Engineer: The surface to be covered is the helical C-terminal region and short acidic tail of a Sel1 repeat family protein from the Pseudomonas fluorescens group.

The target: MRVAEWLLDSPRLGDSRNAKHLAGRLLKQPAREGVVAAQSRLGQLMCRECGNARDRRIGQDLLRQAARAGDRRAQQELGLLED

The starting antibody Fv: VH: QVQLQESGPGLVAPSQSLSITCTVSGFSLTSHSVNWVRQPPGKGLEWLGMIFIMDVTLYNSALKSRLSISKDNSKSQVFLKMNSLHTDDTARYYCARSRKLTLDYWGQGTTVTVSS VL: DIVLTQSPASLSASVGETVTITCRASGNMENRLAWYQQKQGKSPQLLVYYASNLADGVPSRFSGSGSGTQYSLKINSLQPDDFGSYYCQHLGLPYTFGGGTKLEIK

Here is the predicted structure of the unmutated complex.
């Protein structure tokens, strides 16, 4: 979690494709273990990085899980994704 | 054309439950979330909660213990339930569609009076 | 939760005048603010979204501005149809509304 947050929140690194890729890889295991903040951050990355419809659906489900657990970032992100 | 219309009981006794139905047309509940907002007579707007397209609900924290929002996508209906009514719950109740967080279309609202 | 304070609470003005209503936030809203108009006996209608964007069909005499914690709605050349109440809203969840500004025509 801490390294992934540092990569994403760094002014120099946060916009880097490589930093986003590494952060995404670091968030996968905490998200599987049910860490709500990891589900939120990974879900946001997968939806915003727009790889394909499958990744978008997986990201939306992660955001749904985090939002149900009360995560404010995930709730806000779900509201922004509506057509 | 986008339309929302609320239907409620009008008059309800204290301690009872309130049920209001929002019927929508011109958009799908799988594409837009719907919000509930109330306005007591002569007062401002109070957001009650919402239901996202993915059936996630979010509530005003002060009212959360008394509120339940659900929907039926196939009937184009959103439901508000509020338990343990007080006279302070007397208000006009609106449903409103959100799009990218803005409340862009509102129903006409339905007045609910909580009185003995 | 962001607390929104609108001023003035009420305002009287003549047709043709220009009025400004303000909305102050307890924290940075990052331009995530909307303005709504509610005519007497009617439901609210969206006027402005994301601080400065006019909703479809809104006359250009309405304009929104501001940033950070301070935002304004300006109505140029006030018309009789502009009478009613105006509300600001923070577009961050959970939603919050300002207390409203009642605009009365002299």
């Amino acid at each position: 979690m801490r390294v992934a947050e540092w990569l994403l929140d760094s002014p120099r690194l946060g916009d880097s494709r490589n930093a986003k890729h590494l952060a995404g890889r670091l968030l996968k295991q905490p998200a599987r273990e049910g860490v709500v903040a990891a589900q939120s951050r990974l879900g946001q990355l997968m939806c915003r990085e727009c790889g394909n419809a499958r990744d978008r659906r997986i990201g939306q489900d992660l955001l749904r899980q985090a939002a149900r657990a009360g995560d404010r970032r995930a709730q806000q992100e779900l509201g922004l994704l509506e057509d | 054309q986008v339309q929302l219309q609320e239907s409620g009981p009008g008059l309800v006794a204290p301690s009872q439950s309130l049920s209001i139905t929002c019927t929508v047309s011109g958009f799908s509940l799988t594409s837009h979330s719907v919000n509930w907002v109330r306005q007591p007579p002569g007062k401002g707007l109070e957001w009650l909660g919402m239901i996202f397209i993915m059936d996630v609900t979010l509530y005003n924290s002060a009212l959360k213990s008394r509120l339940s929002i659900s929907k039926d996508n196939s009937k184009s209906q959103v439901f508000l339930k509020m338990n343990s009514l007080h006279t302070d719950d007397t208000a006009r109740y609106y449903c409103a569609r959100s799009r990218k967080l803005t409340l862009d279309y509102w129903g006409q609202g339905t007045t609910v009076t909580v009185s003995s | 939760d962001i607390v929104l304070t609108q001023s003035p609470a009420s305002l009287s003005a003549s047709v043709g005048e220009t009025v400004t209503i303000t909305c102050r936030a307890s924290g940075n809203m990052e331009n995530r603010l909307a303005w709504y108009q509610q005519k007497q006996g009617k439901s609210p209608q969206l006027l402005v979204y994301y601080a400065s964007n006019l909703a479809d069909g809104v006359p250009s005499r309405f304009s929104g501005s501001g940033s950070g914690t301070q935002y304004s709605l300006k109505i140029n050349s006030l018309q009789p149809d502009d009478f009613g109440s105006y509300y600001c809203q923070h577009l961050g969840l959970p939603y919050t509304f300002g207390g409203g500004t009642k605009l009365e025509i002299k």

Analyst: All structures and outcomes here are predictions, untested by experiment. Numbering runs sequentially along the heavy chain (HC), light chain (LC) and target. The starting design has no reliable pose, so its contacts are unknown.

Engineer: Do asparagine in place of HC Ser33, arginine in place of HC Phe52 and phenylalanine in place of LC Tyr50 leave predicted affinity intact?

Analyst: No, it drops. The pose stays uncertain, so contacts offer no explanation.

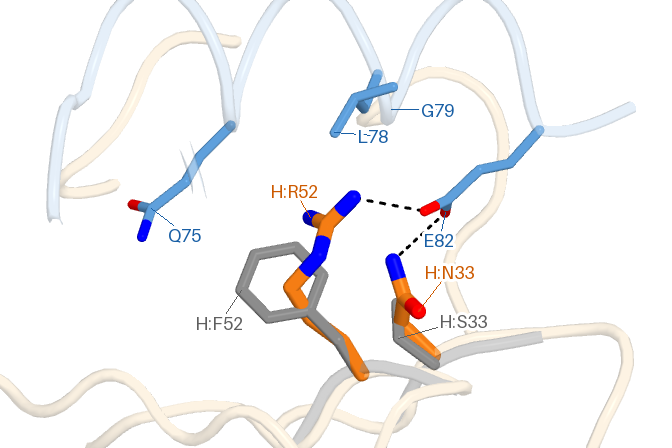
HC Arg52 and Asn33 near target Gln75, Leu78, Gly79 and Glu82, with the old binder overlaid on the new pose; old side chains are gray, new ones orange and target residues blue. These views use one predicted model apiece and draw its polar contacts as dashes; the text counts only contacts that most of the models share.

Engineer: True or false: glutamate in place of HC Val56, histidine in place of HC Ser98 and asparagine in place of LC Leu93 would outperform the starting design.

Analyst: False, they are predicted to underperform, again without a dependable pose.

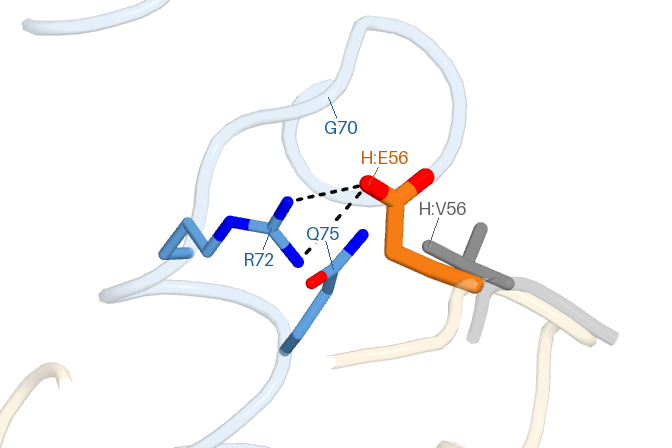
HC Glu56 near target Gly70, Arg72 and Gln75, with the old binder overlaid on the new pose.

Engineer: Give a verdict on alanine in place of HC Leu58, asparagine in place of LC Arg32 and methionine in place of LC Leu93: tighter, looser or the same?

Analyst: Looser, as modelled. No clear pose emerges to say why.

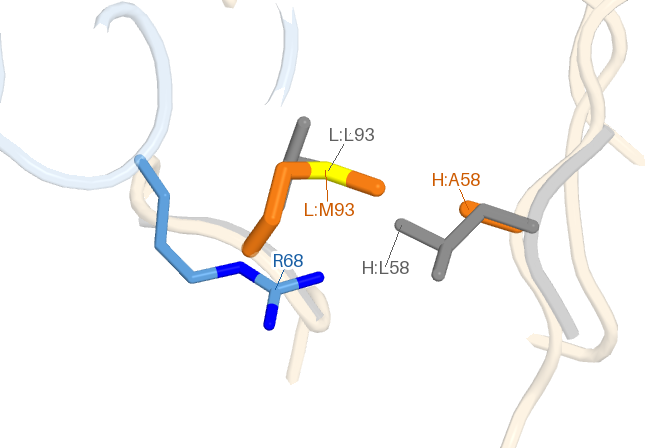
LC Met93 and HC Ala58 with target Arg68, the old binder overlaid on the new pose.

Engineer: How does arginine in place of HC Ser33 alone, in CDR-H1, affect recognition?

Analyst: Predicted recognition suffers, and the pose remains unresolved. The starting design is still the current lead.

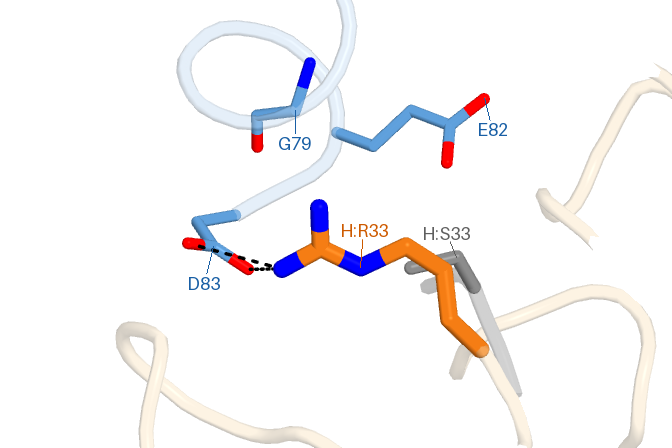
HC Arg33 near target Gly79, Glu82 and Asp83.

Engineer: Does serine in place of HC Ile53, in CDR-H2, preserve affinity?

Analyst: Predicted affinity actually rises greatly, and a confident pose appears. HC Ser53 rests against target Glu82, hydrogen-bonding through both backbone and side chain. A small hydroxyl-bearing residue probably suits that carboxylate better than a branched hydrocarbon. This becomes the current lead.

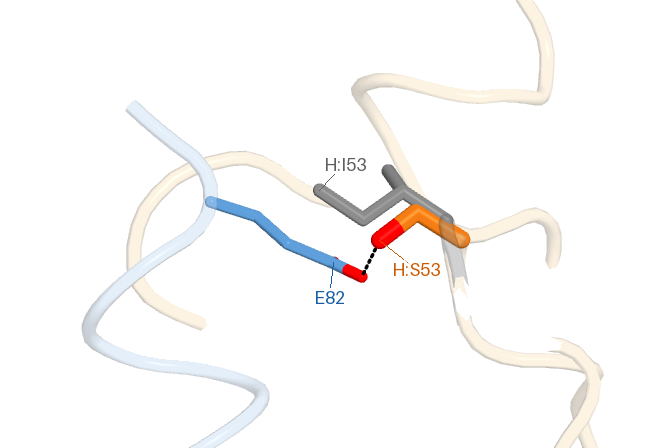
HC Ser53 beside target Glu82.

Engineer: HC Asp55 only grazes target Arg68. True or false: glycine in its place would beat the current lead.

Analyst: False, it is predicted to fall short. Glycine makes no stable contact, and HC Phe52, Met54 and Val56 lose their packing against target Gly79, Gln60 and Arg64, respectively. Added flexibility may unsettle CDR-H2.

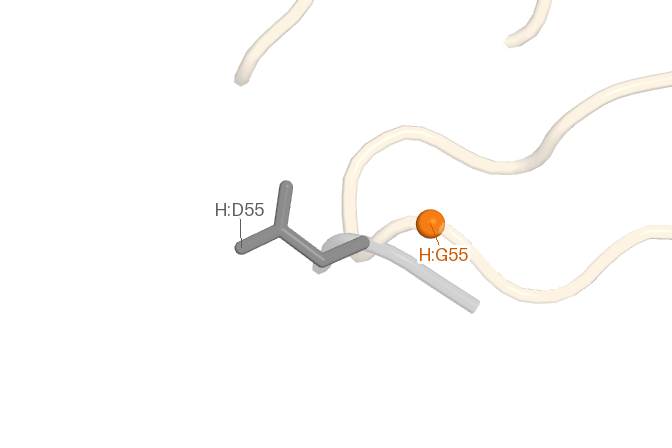
HC Gly55, with no target residue close enough to draw.

Engineer: Next come valine in place of HC Ser31, threonine in place of HC Ser98 and isoleucine in place of LC Gly92. Both serines brush target Glu82, and the glycine brushes Gln76. Your verdict?

Analyst: Much looser, by prediction. The larger replacements make glancing contacts at most, while HC Arg99 stops packing against target Asp83 and LC Leu93 against Gln75. Crowding is plausible, but no single change can be blamed.

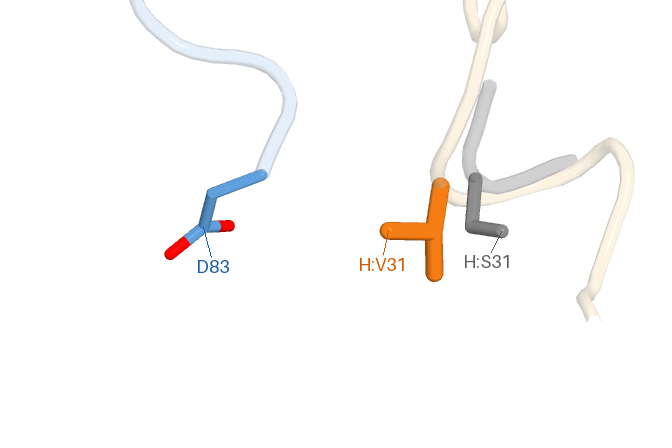
HC Val31 near target Asp83.

Engineer: HC Lys100 bonds backbone to backbone with target Glu82 and forms a salt bridge with Asp83. LC Leu93 contacts target Gln75 and Gln76, and LC Pro94 lies against Arg72. What happens to recognition with proline in place of the lysine and glutamine at both LC positions?

Analyst: It suffers badly in the prediction, and the pose becomes unreliable. Proline lacks both lysine's charge and a backbone NH, which may matter, though the glutamines could also contribute.

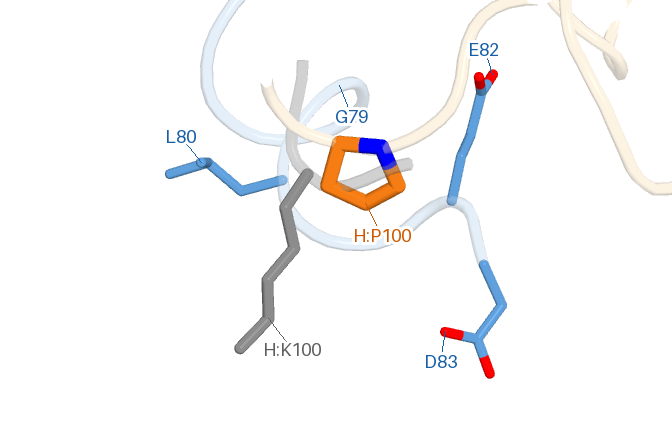
HC Pro100 near target Gly79, Leu80, Glu82 and Asp83.

Engineer: HC Leu58 lies against target Gln75, LC Arg32 skims Gln76 and Leu80, and LC Leu93 touches Gln75 and bonds to Gln76. Does affinity hold with alanine, leucine and methionine in their respective places?

Analyst: Predicted affinity increases, making this the current lead. HC Ala58 keeps its contact, LC Leu32 skims Gln76, and LC Met93 now spans target Arg72, Gln75 and Gln76. HC Tyr59 and Ser61 gain hydrogen bonds to Arg72 and HC Val56 reaches Leu78, although HC Arg99 loses packing against Asp83.

Flexible methionine may fit the helix better, but the credit is shared. The same alanine and methionine appear in an earlier losing round, with LC Asn32 and without HC Ser53, so context seems to matter.

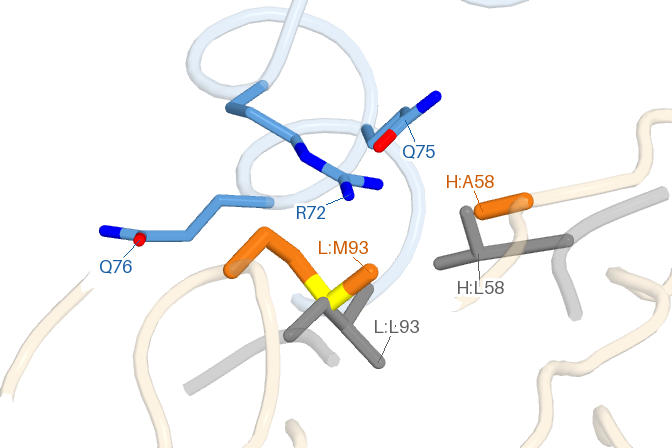
LC Met93 and HC Ala58 with target Arg72, Gln75 and Gln76.

Engineer: HC Val56 nestles among target Arg64, Ala67, Arg68 and Leu78, HC Tyr59's backbone bonds to Arg72, and HC Ser98 grazes Glu82. True or false: methionine, tryptophan and aspartate in their respective places would do better.

Analyst: False, predicted binding is far weaker. Tryptophan keeps the backbone bond, but methionine misses Ala67, aspartate makes no lasting contact, and HC Phe52, Ser53 and Met54 each lose some packing. Methionine may be too long, and the acidic tail may repel aspartate.

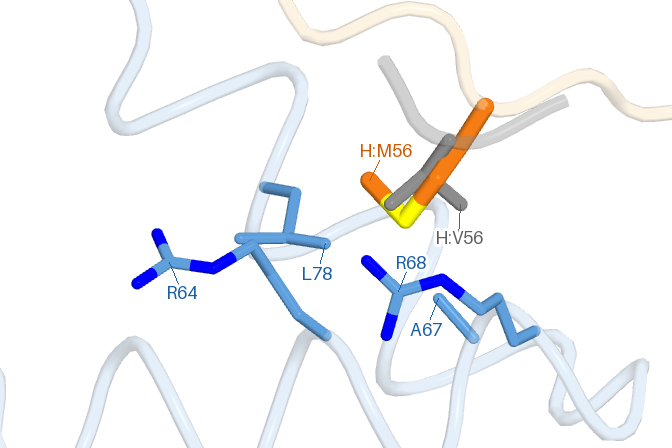
HC Met56 among target Arg64, Ala67, Arg68 and Leu78.

Engineer: HC Lys100, in CDR-H3, now hydrogen-bonds to the backbone of target Leu80. With valine in its place, is binding tighter, looser or the same?

Analyst: Looser, as computed. Valine presses against Leu80 but loses the bond. This end of the helix probably prefers a positive hydrogen-bond donor, consistent with the proline round.

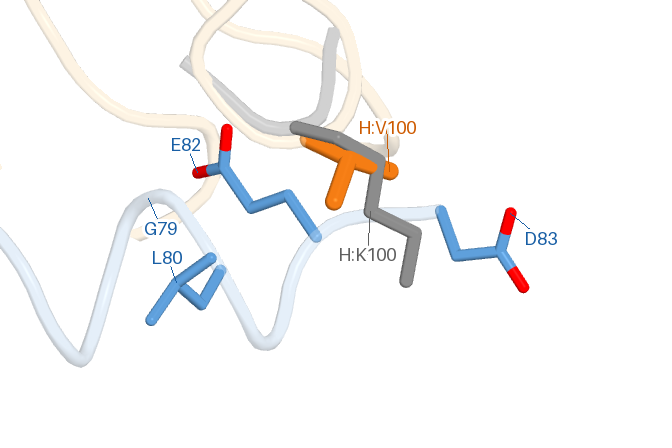
HC Val100 near target Gly79, Leu80, Glu82 and Asp83.

Engineer: HC Ser33 hydrogen-bonds to target Glu82, HC Met54 touches Gln60, Arg64 and Leu78, and HC Ala58 meets Gln75. How does recognition fare with arginine, leucine and proline in their respective places?

Analyst: Predicted recognition falls sharply. Arginine forms a salt bridge with Glu82 and bonds to Leu78's backbone, and proline keeps Gln75. But leucine disengages, and HC Ser53 loses its hold on Glu82. Arginine may displace that serine, though this round cannot isolate the cause.

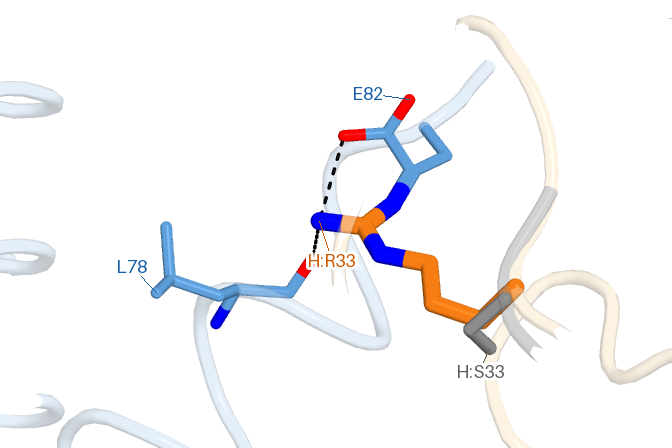
HC Arg33 with target Leu78 and Glu82.

Engineer: HC Arg99 forms a salt bridge with target Asp83, LC Met93 spans Arg72, Gln75 and Gln76, and LC Pro94 meets Arg72. Do lysine, isoleucine and arginine in their respective places leave affinity intact?

Analyst: No, predicted affinity plunges and the pose shifts. Lysine touches Asp83 without the salt bridge, isoleucine loses Arg72 and the backbone bond to Gln76, and the new arginine finds no steady partner. HC Tyr59's bond to Arg72 also goes. Repulsion between LC Arg94 and target Arg72 may contribute.

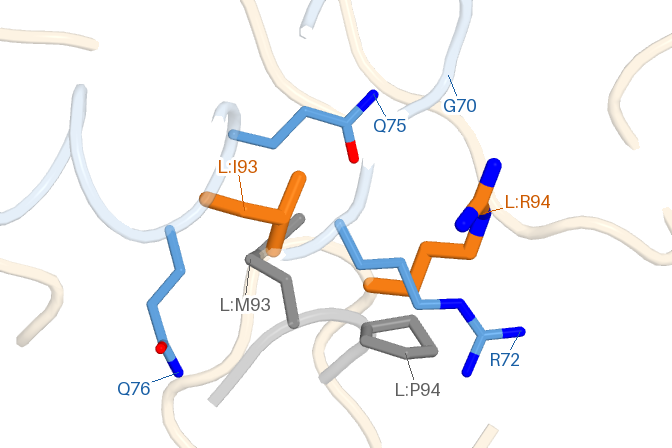
LC Ile93 and Arg94 near target Gly70, Arg72, Gln75 and Gln76.

Engineer: HC Phe52 covers target Gln75, Leu78 and Gly79, HC Leu101 covers Gln76, Gly79 and Leu80, and LC Pro94 meets Arg72. True or false: tryptophan, isoleucine and glutamate in their respective places would beat the current lead.

Analyst: False, the prediction is far worse, with no trustworthy pose. Glycine lets side chains approach the helix closely, so altered shapes over Gly79 may fit poorly. Losing proline could also disturb CDR-L3.

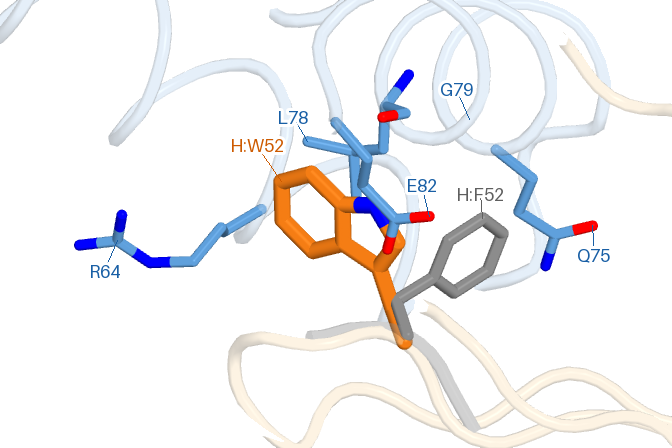
HC Trp52 overlaid on the earlier design's pose, near target Arg64, Gln75, Leu78, Gly79 and Glu82.

Engineer: HC Met54 touches target Gln60, Arg64 and Leu78, HC Thr57 grazes Ala67 and Gln75, and HC Thr102 has no steady contact. Your verdict on alanine, glutamate and valine in their respective places?

Analyst: Tighter, as predicted, so all are kept. Alanine touches only Arg64, while the other two remain as peripheral as before. HC Asp55 gains a backbone bond to target Arg68, HC Arg99 packs against Glu82, and HC Lys100 bonds backbone to backbone with Gly79, although HC Ser33 loses its backbone bond to Glu82. The loops may settle better, but which change helps is unclear.

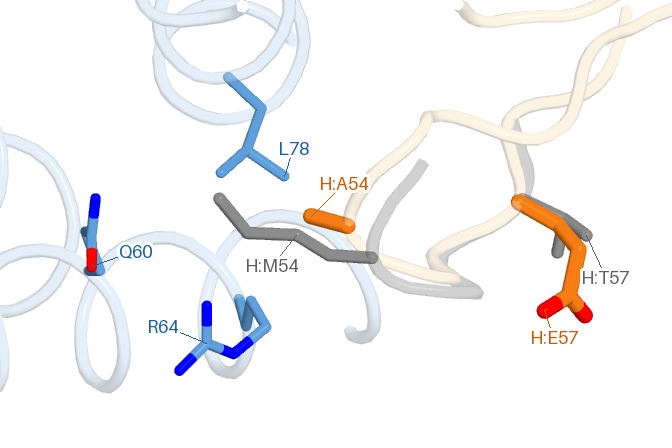
HC Ala54 and Glu57 with target Gln60, Arg64 and Leu78.

Engineer: Which design is best overall?

Analyst: This one, predicted to bind far better than the start. It carries HC Ser53, Ala54, Glu57, Ala58 and Val102, plus LC Leu32 and Met93.

Its sequence: VH: QVQLQESGPGLVAPSQSLSITCTVSGFSLTSHSVNWVRQPPGKGLEWLGMIFSADVEAYNSALKSRLSISKDNSKSQVFLKMNSLHTDDTARYYCARSRKLVLDYWGQGTTVTVSS VL: DIVLTQSPASLSASVGETVTITCRASGNMENLLAWYQQKQGKSPQLLVYYASNLADGVPSRFSGSGSGTQYSLKINSLQPDDFGSYYCQHLGMPYTFGGGTKLEIK

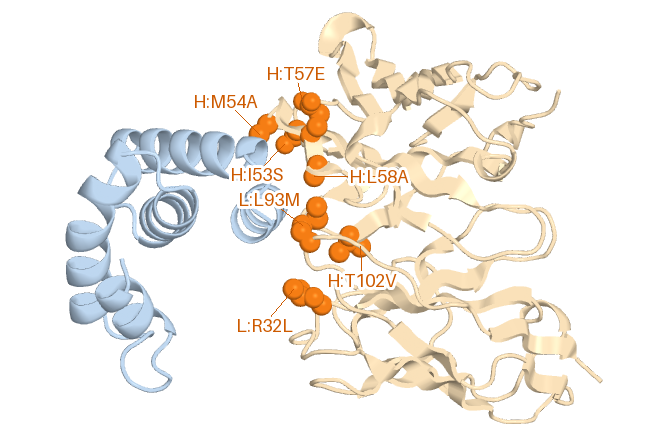
The final complex, target pale blue and binder pale orange, with side chains that differ from the start as orange spheres.

Engineer: What does this target want from a binder?

Analyst: The predictions favor small hydroxyl side chains at HC 53 and 33 for target Glu82, with HC Ser53 the clearest single gain. They also favor basic HC Arg99 and Lys100 by the acidic tail.

Along the helices, they favor fitted hydrophobic groups: HC Phe52 and Leu101 over target Gly79, HC Val56 between Ala67 and Leu78, and LC Met93 across Arg72, Gln75 and Gln76. Target Arg72 also meets LC Pro94 and hydrogen-bonds with HC Tyr59 and Ser61.

They argue against arginine at HC 33, glycine at HC 55 and valine at HC 100. Extra bulk at HC 52 or 56 and replacing LC Pro94 also look unfavorable, though that evidence comes only from combined changes.